The target was a DUF86 domain-containing protein from Sporomusaceae, or possibly one domain of it. Its site was almost entirely helical, mixing hydrophobic side chains with charged ones. The binder was a nanobody, numbered here sequentially along its chain.

Target sequence: MVKRDVLERKLYQIEKSLRKIQVYTSMNYDEFISHPVARDVVEYNLFIIINCMIDIVNHIVADEELGEIDVLSDGFRILSDHGYWTKLQAAIYIKMVAFRNMIAHQYIDVDANVVYMILQEKLKDVETFKQQVIDKI

Starting nanobody: QVQLQESGGGLVQAGGSLRLSCAASGYTDSIDIMGWYRQAPGKEREFVAAISRSGRTYYADSVKGRFTISRDNAKNTVYLQMNSLKPEDTAVYYCAADLEGSWGFDYWGQGTQVTVSS

Folding the sequences together gives this model.
């Protein structure tokens, strides 16, 4: 059984990482690209956020015995099948896992311009995930 | 599925101008960011410019002040006005689009050649 306290602690970890990168949202493009550490701090905390999302999903799937997870993104599809979110929303979360995999693999440097545009345009997807989990627990 | 089609490339003398267009077709309601990358012979593909659905613009330093990106959301078309062109702007220019919720560009055009002669 998934304990509410465990899920709330992981949601809090997501919130902490969001607050850490929020200071960089006020940077314009030139400042961000030339900054000695901003890209690294944002990229690392996005990695932490998505790993926490995966952990939350895996806990729910395992505790409620909803299926087997073979790849990191499977749990998001499984929870969609069980009414946690729509198939469209699951596709969004699966794409976030793909971004996390790009960070984890040493063969491809993540484009700093993509990191900046995620910071400016895509953080609402993390907020949506948090709310959808909160609404279900 | 989204398909992207570039147009407007060609040969131009240094100091000249070109305007590129990229029209998106298919299931376009979810397109969020549209933009341009370029690839010169022997180099890696590099970012040029992008524009969000809300109209926020992003430019590489090498083109800032010379290039202007704009979009017509009703036509799902992005434009790149390229002024004060230099020989180093010679490349294949690729249109790119992401969907709402995507954390990276999902769709790419086939590219249009821009050649700037000295």
């Amino acid at each position: 059984m998934v304990k509410r306290d465990v899920l709330e602690r992981k949601l809090y970890q997501i919130e902490k990482s969001l607050r850490k990168i929020q200071v960089y949202t006020s940077m314009n493009y030139d400042e961000f690209i030339s900054h000695p550490v901003a890209r690294d701090v944002v990229e690392y905390n996005l990695f932490i956020i998505i790993n926490c999302m995966i952990d939350i999903v895996n806990h729910i799937v395992a505790d409620e015995e909803l299926g087997e997870i073979d790849v990191l993104s499977d749990g998001f599809r499984i929870l969609s099948d069980h009414g946690y979110w729509t198939k469209l929303q699951a596709a969004i979360y699966i794409k976030m896992v793909a971004f996390r995999n790009m960070i984890a693999h040493q063969y491809i440097d993540v484009d700093a311009n993509v990191v900046y545009m995620i910071l400016q345009e895509k953080l609402k997807d993390v907020e949506t995930f948090k709310q959808q989990v909160i609404d279900k627990i | 599925q989204v398909q992207l089609q570039e147009s407007g490339g060609g040969l131009v003398q240094a100091g000249g101008s070109l305007r590129l267009s990229c029209a998106a077709s298919g299931y376009t309601d979810s397109i969020d960011i549209m933009g341009w990358y370029r690839q010169a012979p022997g180099k890696e593909r590099e970012f040029v410019a992008a524009i969000s659905r809300s109209g926020r613009t992003y430019y590489a330093d090498s083109v800032k002040g010379r290039f202007t990106i704009s979009r017509d959301n009703a036509k799902n078309t992005v434009y790149l006005q390229m002024n004060s062109l230099k020989p180093e702007d010679t490349a294949v220019y690729y249109c790119a689009a992401d969907l709402e919720g995507s954390w990276g560009f999902d769709y790419w055009g086939q590219g249009t050649q821009v050649t700037v002669s000295s």

All structures and outcomes below were computed predictions, and none was measured. Each mutant was compared with the baseline, the best design up to that point.

## Mutant 1: Y59F

Y59F removed the hydroxyl from a CDR2 tyrosine that only grazed target Tyr29. Predicted binding was essentially unchanged, and the baseline stayed. The phenylalanine lay at the fringe of target Tyr29 and Asp30, suggesting that the hydroxyl had contributed little.

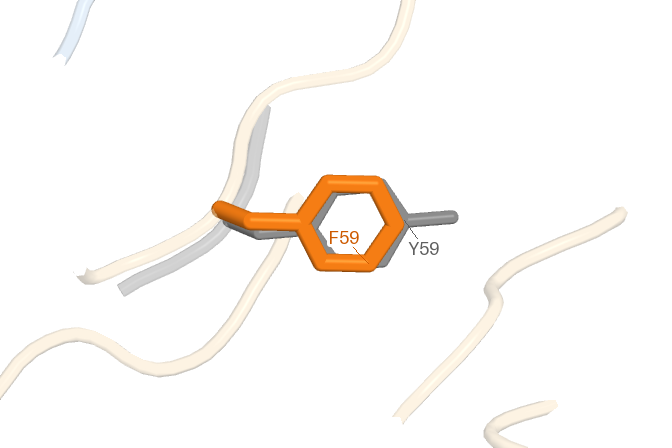
Y59F, with the old side chain gray and the new one orange; target residues, blue in these close-ups, are too distant to appear here. Each close-up shows one of several predicted models, with close polar atoms joined by dashes; only those that persist from model to model count as bonds in the text.

## Mutant 2: Y58D

Y58D replaced a CDR2 tyrosine that packed against target Tyr116, Met117 and Gln120 and hydrogen-bonded to Glu121. The mutant came out behind in the prediction and was dropped. It could not be placed confidently on the target. Aspartate probably covered too little of this partly hydrophobic surface, while bringing negative charge toward Glu121.

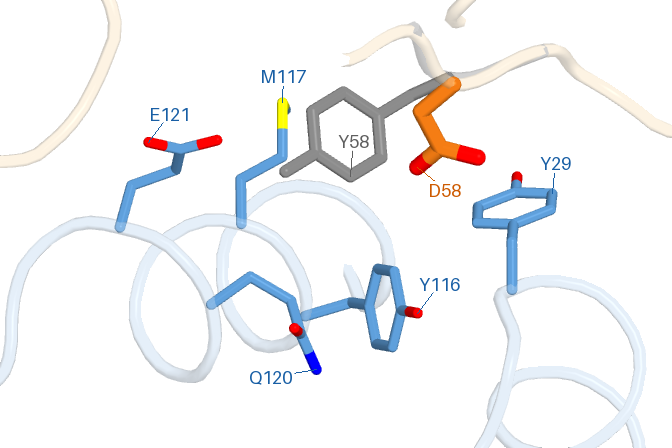
Y58D laid onto the earlier design's pose, with target Tyr29, Tyr116, Met117, Gln120 and Glu121.

## Mutant 3: D98E

D98E lengthened a CDR3 acid that formed a salt bridge with target Lys122. The change was predicted to be harmless but no improvement, and was not kept. Glutamate preserved the bridge, which may explain the tie, although binder Leu99 lost its backbone hydrogen bond to Lys122 and binder Ile33 its packing on Glu121.

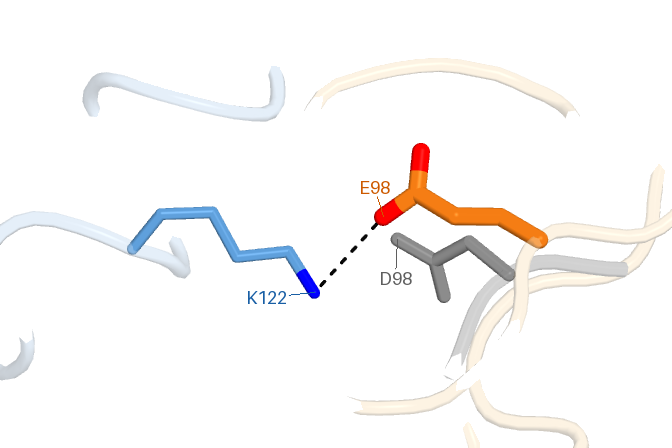
D98E beside target Lys122.

## Mutant 4: D98Q

D98Q exchanged the same acidic partner of target Lys122 for a neutral amide. Predicted binding was weaker, so aspartate remained. No reliable pose emerged. Glutamine may have given up the charge pairing without offering anything in its place.

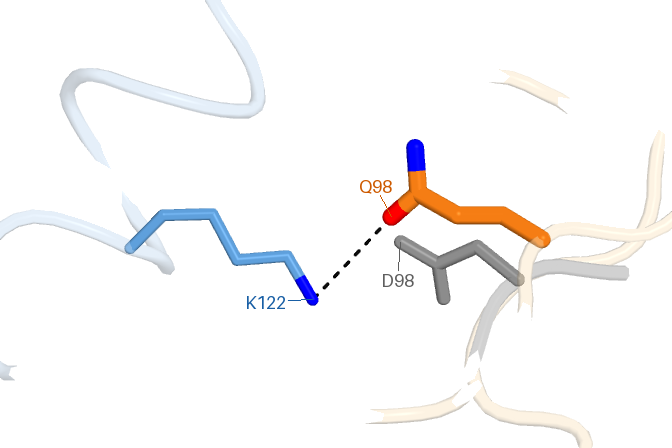
D98Q beside target Lys122.

## Mutant 5: W103L

W103L shrank a CDR3 tryptophan that rested against target Leu46, Ile50, Met96, Phe99, Ile118, Lys122 and Val126 and hydrogen-bonded to Asp125. This was expected to hurt binding and was rejected. The mutant's placement was uncertain. Leucine, though hydrophobic, was probably too small for this pocket, and its side chain cannot donate a hydrogen bond.

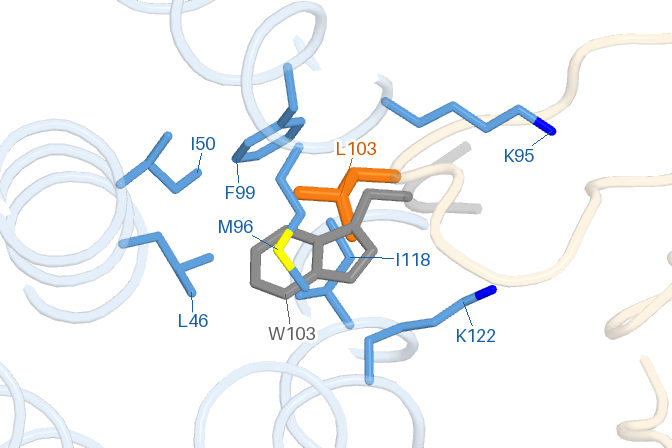
W103L among target Leu46, Ile50, Lys95, Met96, Phe99, Ile118 and Lys122.

## Mutant 6: F105Y

F105Y added a hydroxyl to a CDR3 phenylalanine that packed on target Met117. Predicted binding was stronger, and the mutant became the baseline.

The tyrosine itself only brushed target Asn113, Val114 and Met117. Elsewhere, binder Tyr37 gained packing on Asn113 and binder Ala50 on Met117, while Tyr37 lost its hydrogen bond to target Asp111 and binder Lys64 its salt bridge with Asp30. A hydroxyl might suit the polar neighborhood of Asn113, but these contacts did not clearly explain the gain.

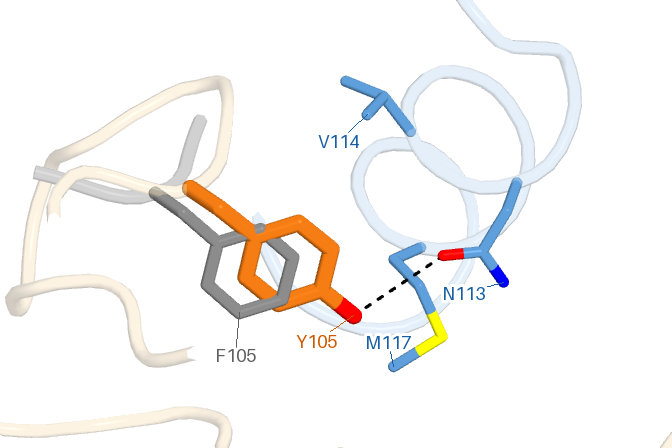
F105Y near target Asn113, Val114 and Met117.

## Mutant 7: G101L

G101L put a branched side chain on a CDR3 glycine that lightly touched target Ile92, Lys95, Lys122 and Asp125. The mutant came out far behind in the prediction and was discarded.

Leucine packed on target Leu88 and Ile92, while binder Ala50 lost its packing on Met117. The added hydrophobic contact was evidently not enough. The loop may have needed glycine's small size or backbone freedom to seat nearby Trp103.

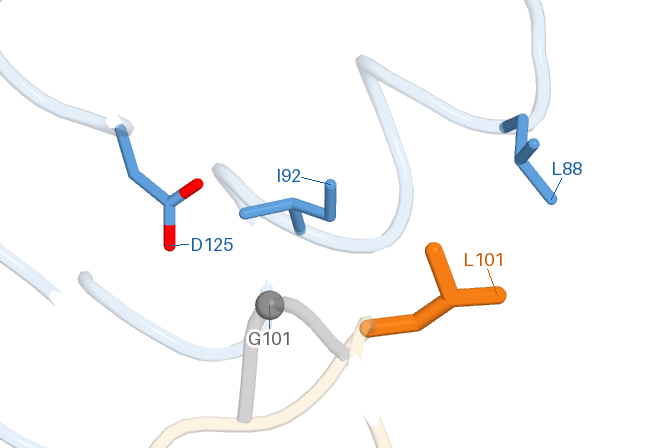
G101L with target Leu88, Ile92 and Asp125.

## Mutant 8: D98M

D98M substituted a flexible, nonpolar side chain for the CDR3 aspartate paired with target Lys122. The change was predicted to be helpful and joined F105Y in the baseline.

Methionine packed against Lys122, and binder Ala50 lost its packing on Met117. Lysine has a long hydrocarbon stem beneath its charged tip, so it can plausibly be met by either an acid or a nonpolar chain. That would also fit the tolerance of glutamate and the setback with glutamine, which is neither, although both were tested before F105Y.

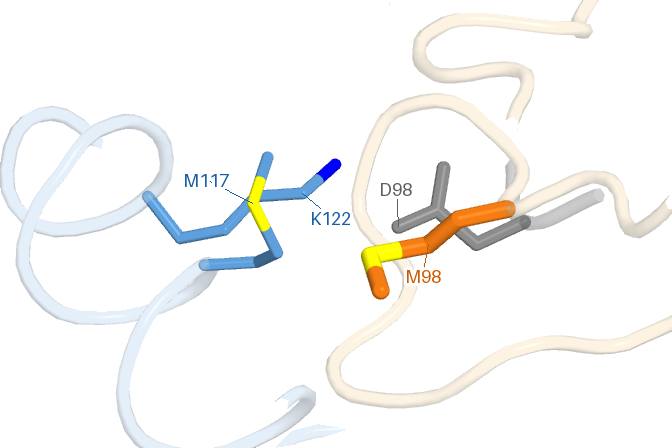
D98M with target Met117 and Lys122.

## Mutant 9: W103R

W103R placed a positive charge where the CDR3 tryptophan occupied the hydrophobic pocket and bonded to target Asp125. Predicted binding was much weaker, and tryptophan stayed. No dependable pose was found. Arginine could in principle pair with Asp125, but burying its charge would probably be costly. Like leucine, it lacked the broad aromatic surface that this pocket appeared to need.

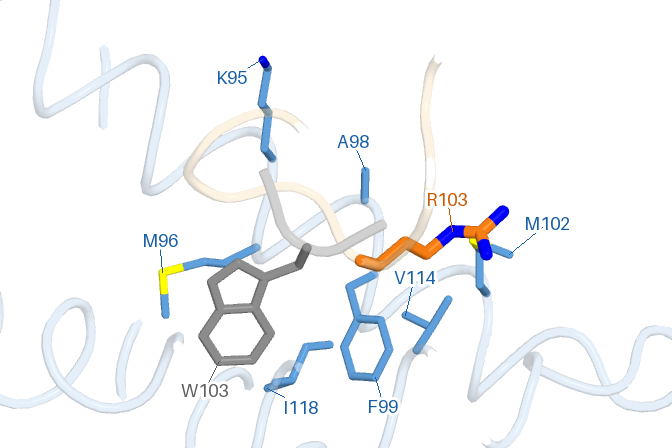
W103R laid onto the earlier design's pose, with target Lys95, Met96, Ala98, Phe99, Met102, Val114 and Ile118.

## Mutant 10: L99Y

L99Y altered a CDR3 leucine linked to target Lys122 by a backbone hydrogen bond. The prediction put the mutant level with the baseline, which was retained. Tyrosine kept the same bond, so the side chain probably mattered little to this contact.

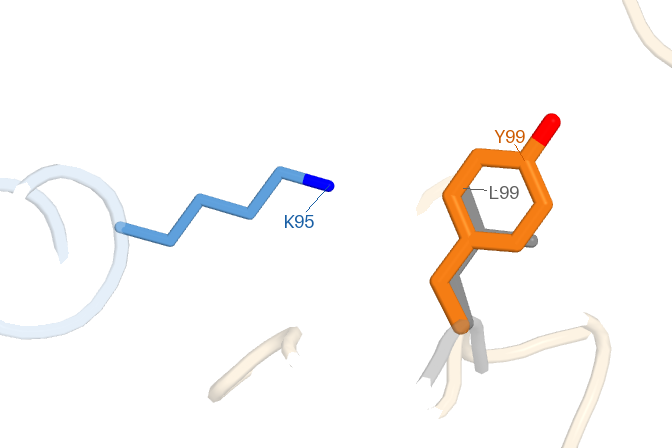
L99Y near target Lys95.

## Mutant 11: Y58M

Y58M replaced the CDR2 tyrosine, which now packed on target Tyr116, Met117, Gln120 and Glu121 and still hydrogen-bonded to Glu121. The mutant came out ahead in the prediction and became the baseline.

Methionine gave up the hydrogen bond and packed on target Tyr29, Asn113, Tyr116 and Met117. Binder Arg56 gained packing on target Gln120, Lys64 on Asp30 and Met98 on Val114, while binder Ile33 lost its packing on Glu121. A flexible hydrophobic chain apparently fitted toward Tyr29 and Asn113 better than a rigid ring, while supplying the nonpolar surface that aspartate had lacked.

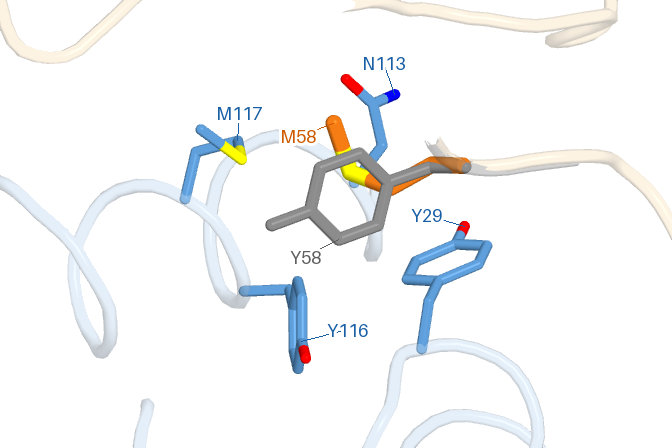
Y58M, with the old binder laid onto the new pose, among target Tyr29, Asn113, Tyr116 and Met117.

## Mutant 12: S54F

S54F introduced an aromatic ring at a CDR2 serine that barely reached target Glu121. The change was predicted to be neutral and was not adopted. Phenylalanine made similarly marginal contact, presumably because this edge position offered little to pack against.

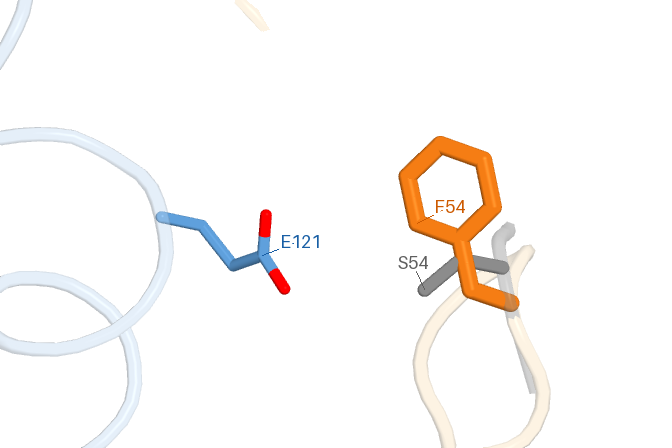
S54F near target Glu121.

## Mutant 13: Y59S

Y59S removed the ring of the CDR2 tyrosine skirting target Tyr29 and Asp30. Predicted binding held steady, and the baseline stood. Serine remained at the margin of the same residues, and binder Arg56 gained packing on target Tyr116. Together with Y59F, this suggested that neither hydroxyl nor ring was important here.

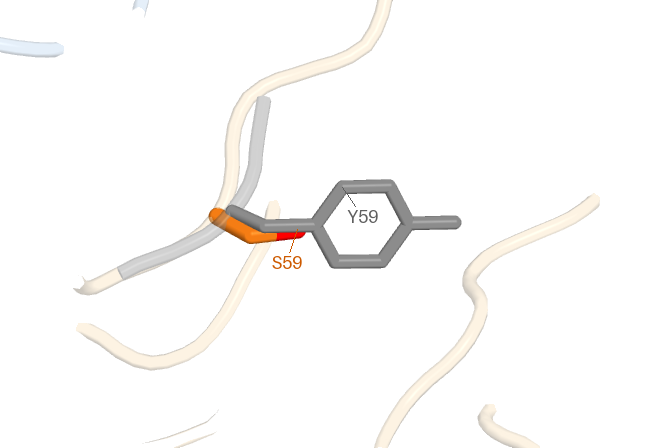
Y59S, with no target residue near enough to be drawn.

## Mutant 14: Y105Q

Y105Q replaced the CDR3 tyrosine, which in this baseline hydrogen-bonded to target Asn113 and packed on Asn113 and Val114. The change was predicted to be very harmful and was rejected. Glutamine scarcely touched either residue, and binder Tyr37 lost its packing on target Asp111. Hydrogen-bonding ability without the ring's bulk seemed insufficient.

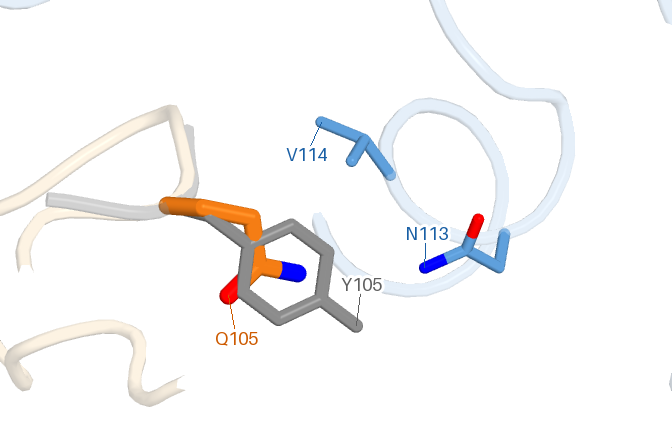
Y105Q beside target Asn113 and Val114.

## Mutant 15: M58F

M58F put an aromatic ring in place of the CDR2 methionine lying against target Tyr29, Asn113, Tyr116 and Met117. Predicted binding was far weaker, so methionine was kept.

Phenylalanine packed on target Tyr116, Met117 and Gln120, much as tyrosine had, but without the hydrogen bond to Glu121. Binder Arg56 gained hydrogen bonds to target Gln120 and Ile33 regained packing on Glu121, whereas the packing of binder Lys64 on Asp30, Met98 on Val114 and Tyr105 on Asn113 disappeared. Phenylalanine probably offered neither methionine's adaptable fit nor tyrosine's polar anchor.

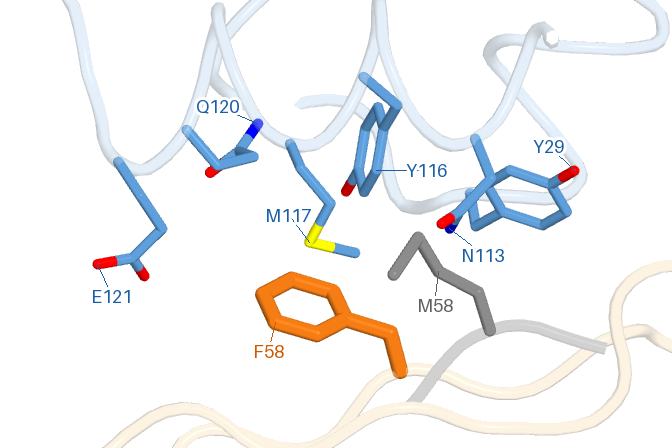
M58F among target Tyr29, Asn113, Tyr116, Met117, Gln120 and Glu121.

## Mutant 16: Y105N

Y105N substituted a short amide for the CDR3 tyrosine that engaged target Asn113 and Val114. It was expected to hurt binding and was set aside. Asparagine made only glancing contact with Val114, and binder Tyr37 lost its hydrogen bond to target Asp111. The missing ring was again the likely cause, though the contacts did not explain why glutamine had fared worse.

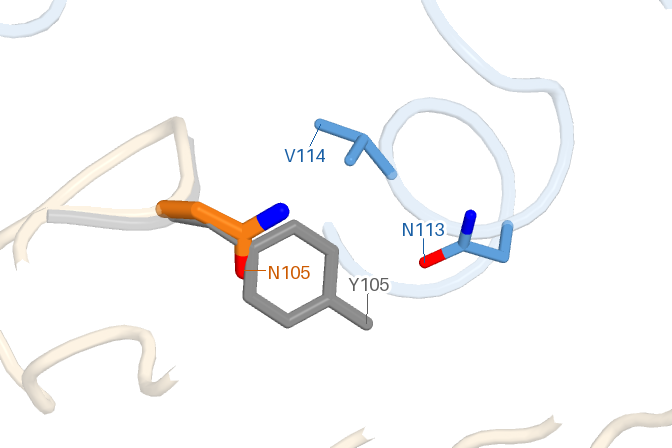
Y105N beside target Asn113 and Val114.

## Mutant 17: S52A

S52A removed the hydroxyl from a CDR2 serine at the edge of target Met117 and Glu121. The mutant was about even with the baseline in the prediction and was not carried forward. Alanine packed on Met117 and binder Asp32 no longer sat close to the like charge of Glu121, but binder Tyr105 lost its packing on Asn113. These shifts may have offset one another.

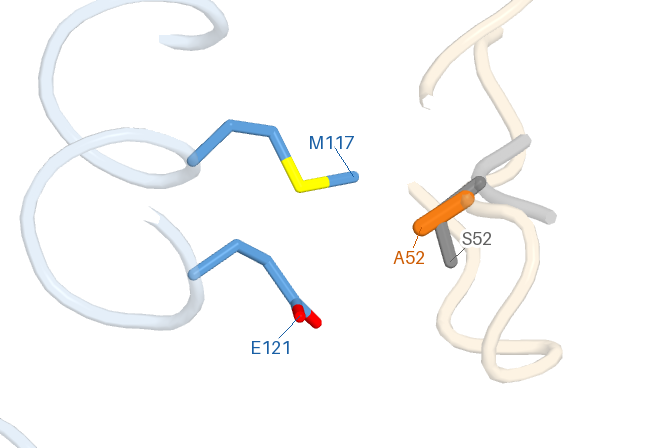
S52A with target Met117 and Glu121.

## The final design and what the predictions favored

The best design was mutant 11, carrying Y58M + D98M + F105Y. Its predicted binding was far stronger than that of the starting nanobody, and its modelled interface was confident.

Final nanobody: QVQLQESGGGLVQAGGSLRLSCAASGYTDSIDIMGWYRQAPGKEREFVAAISRSGRTMYADSVKGRFTISRDNAKNTVYLQMNSLKPEDTAVYYCAAMLEGSWGYDYWGQGTQVTVSS

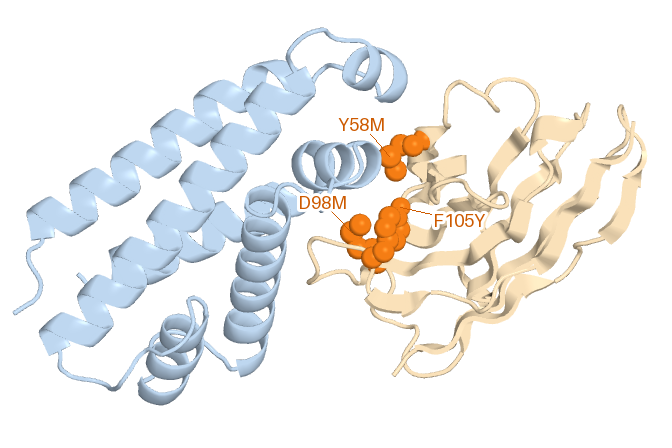
The final complex, with the target pale blue, the binder pale orange and the side chains that differ from the start shown as orange spheres.

In the final model, target Lys122 was a hub, forming a salt bridge with binder Asp32 and backbone hydrogen bonds with binder Leu99, Glu100 and Ser102. Further salt bridges joined binder Arg56 to target Glu121, Lys64 to Asp30, Glu100 to Lys124 and Asp106 to Lys95. In the framework, Tyr37 hydrogen-bonded to target Asp111 and Asn113, and Phe47 packed on Tyr29 and Asn113. None of these pairings was shown to be essential.

The predictions favored tryptophan at binder position 103, filling the target's hydrophobic pocket and bonding to Asp125, with glycine retained at 101. At 105 they favored tyrosine, whose ring and hydroxyl suited target Val114 and Asn113. Flexible, nonpolar methionine was preferred at 58, against target Tyr29, Asn113, Tyr116 and Met117, and at 98, against Val114 and Lys122, where an acid was also workable. Binder positions 52, 54, 59 and 99 tolerated the changes tried but gained nothing. The predictions argued against leucine or arginine at 103, leucine at 101, amides at 105, glutamine at 98, and aspartate or phenylalanine at 58.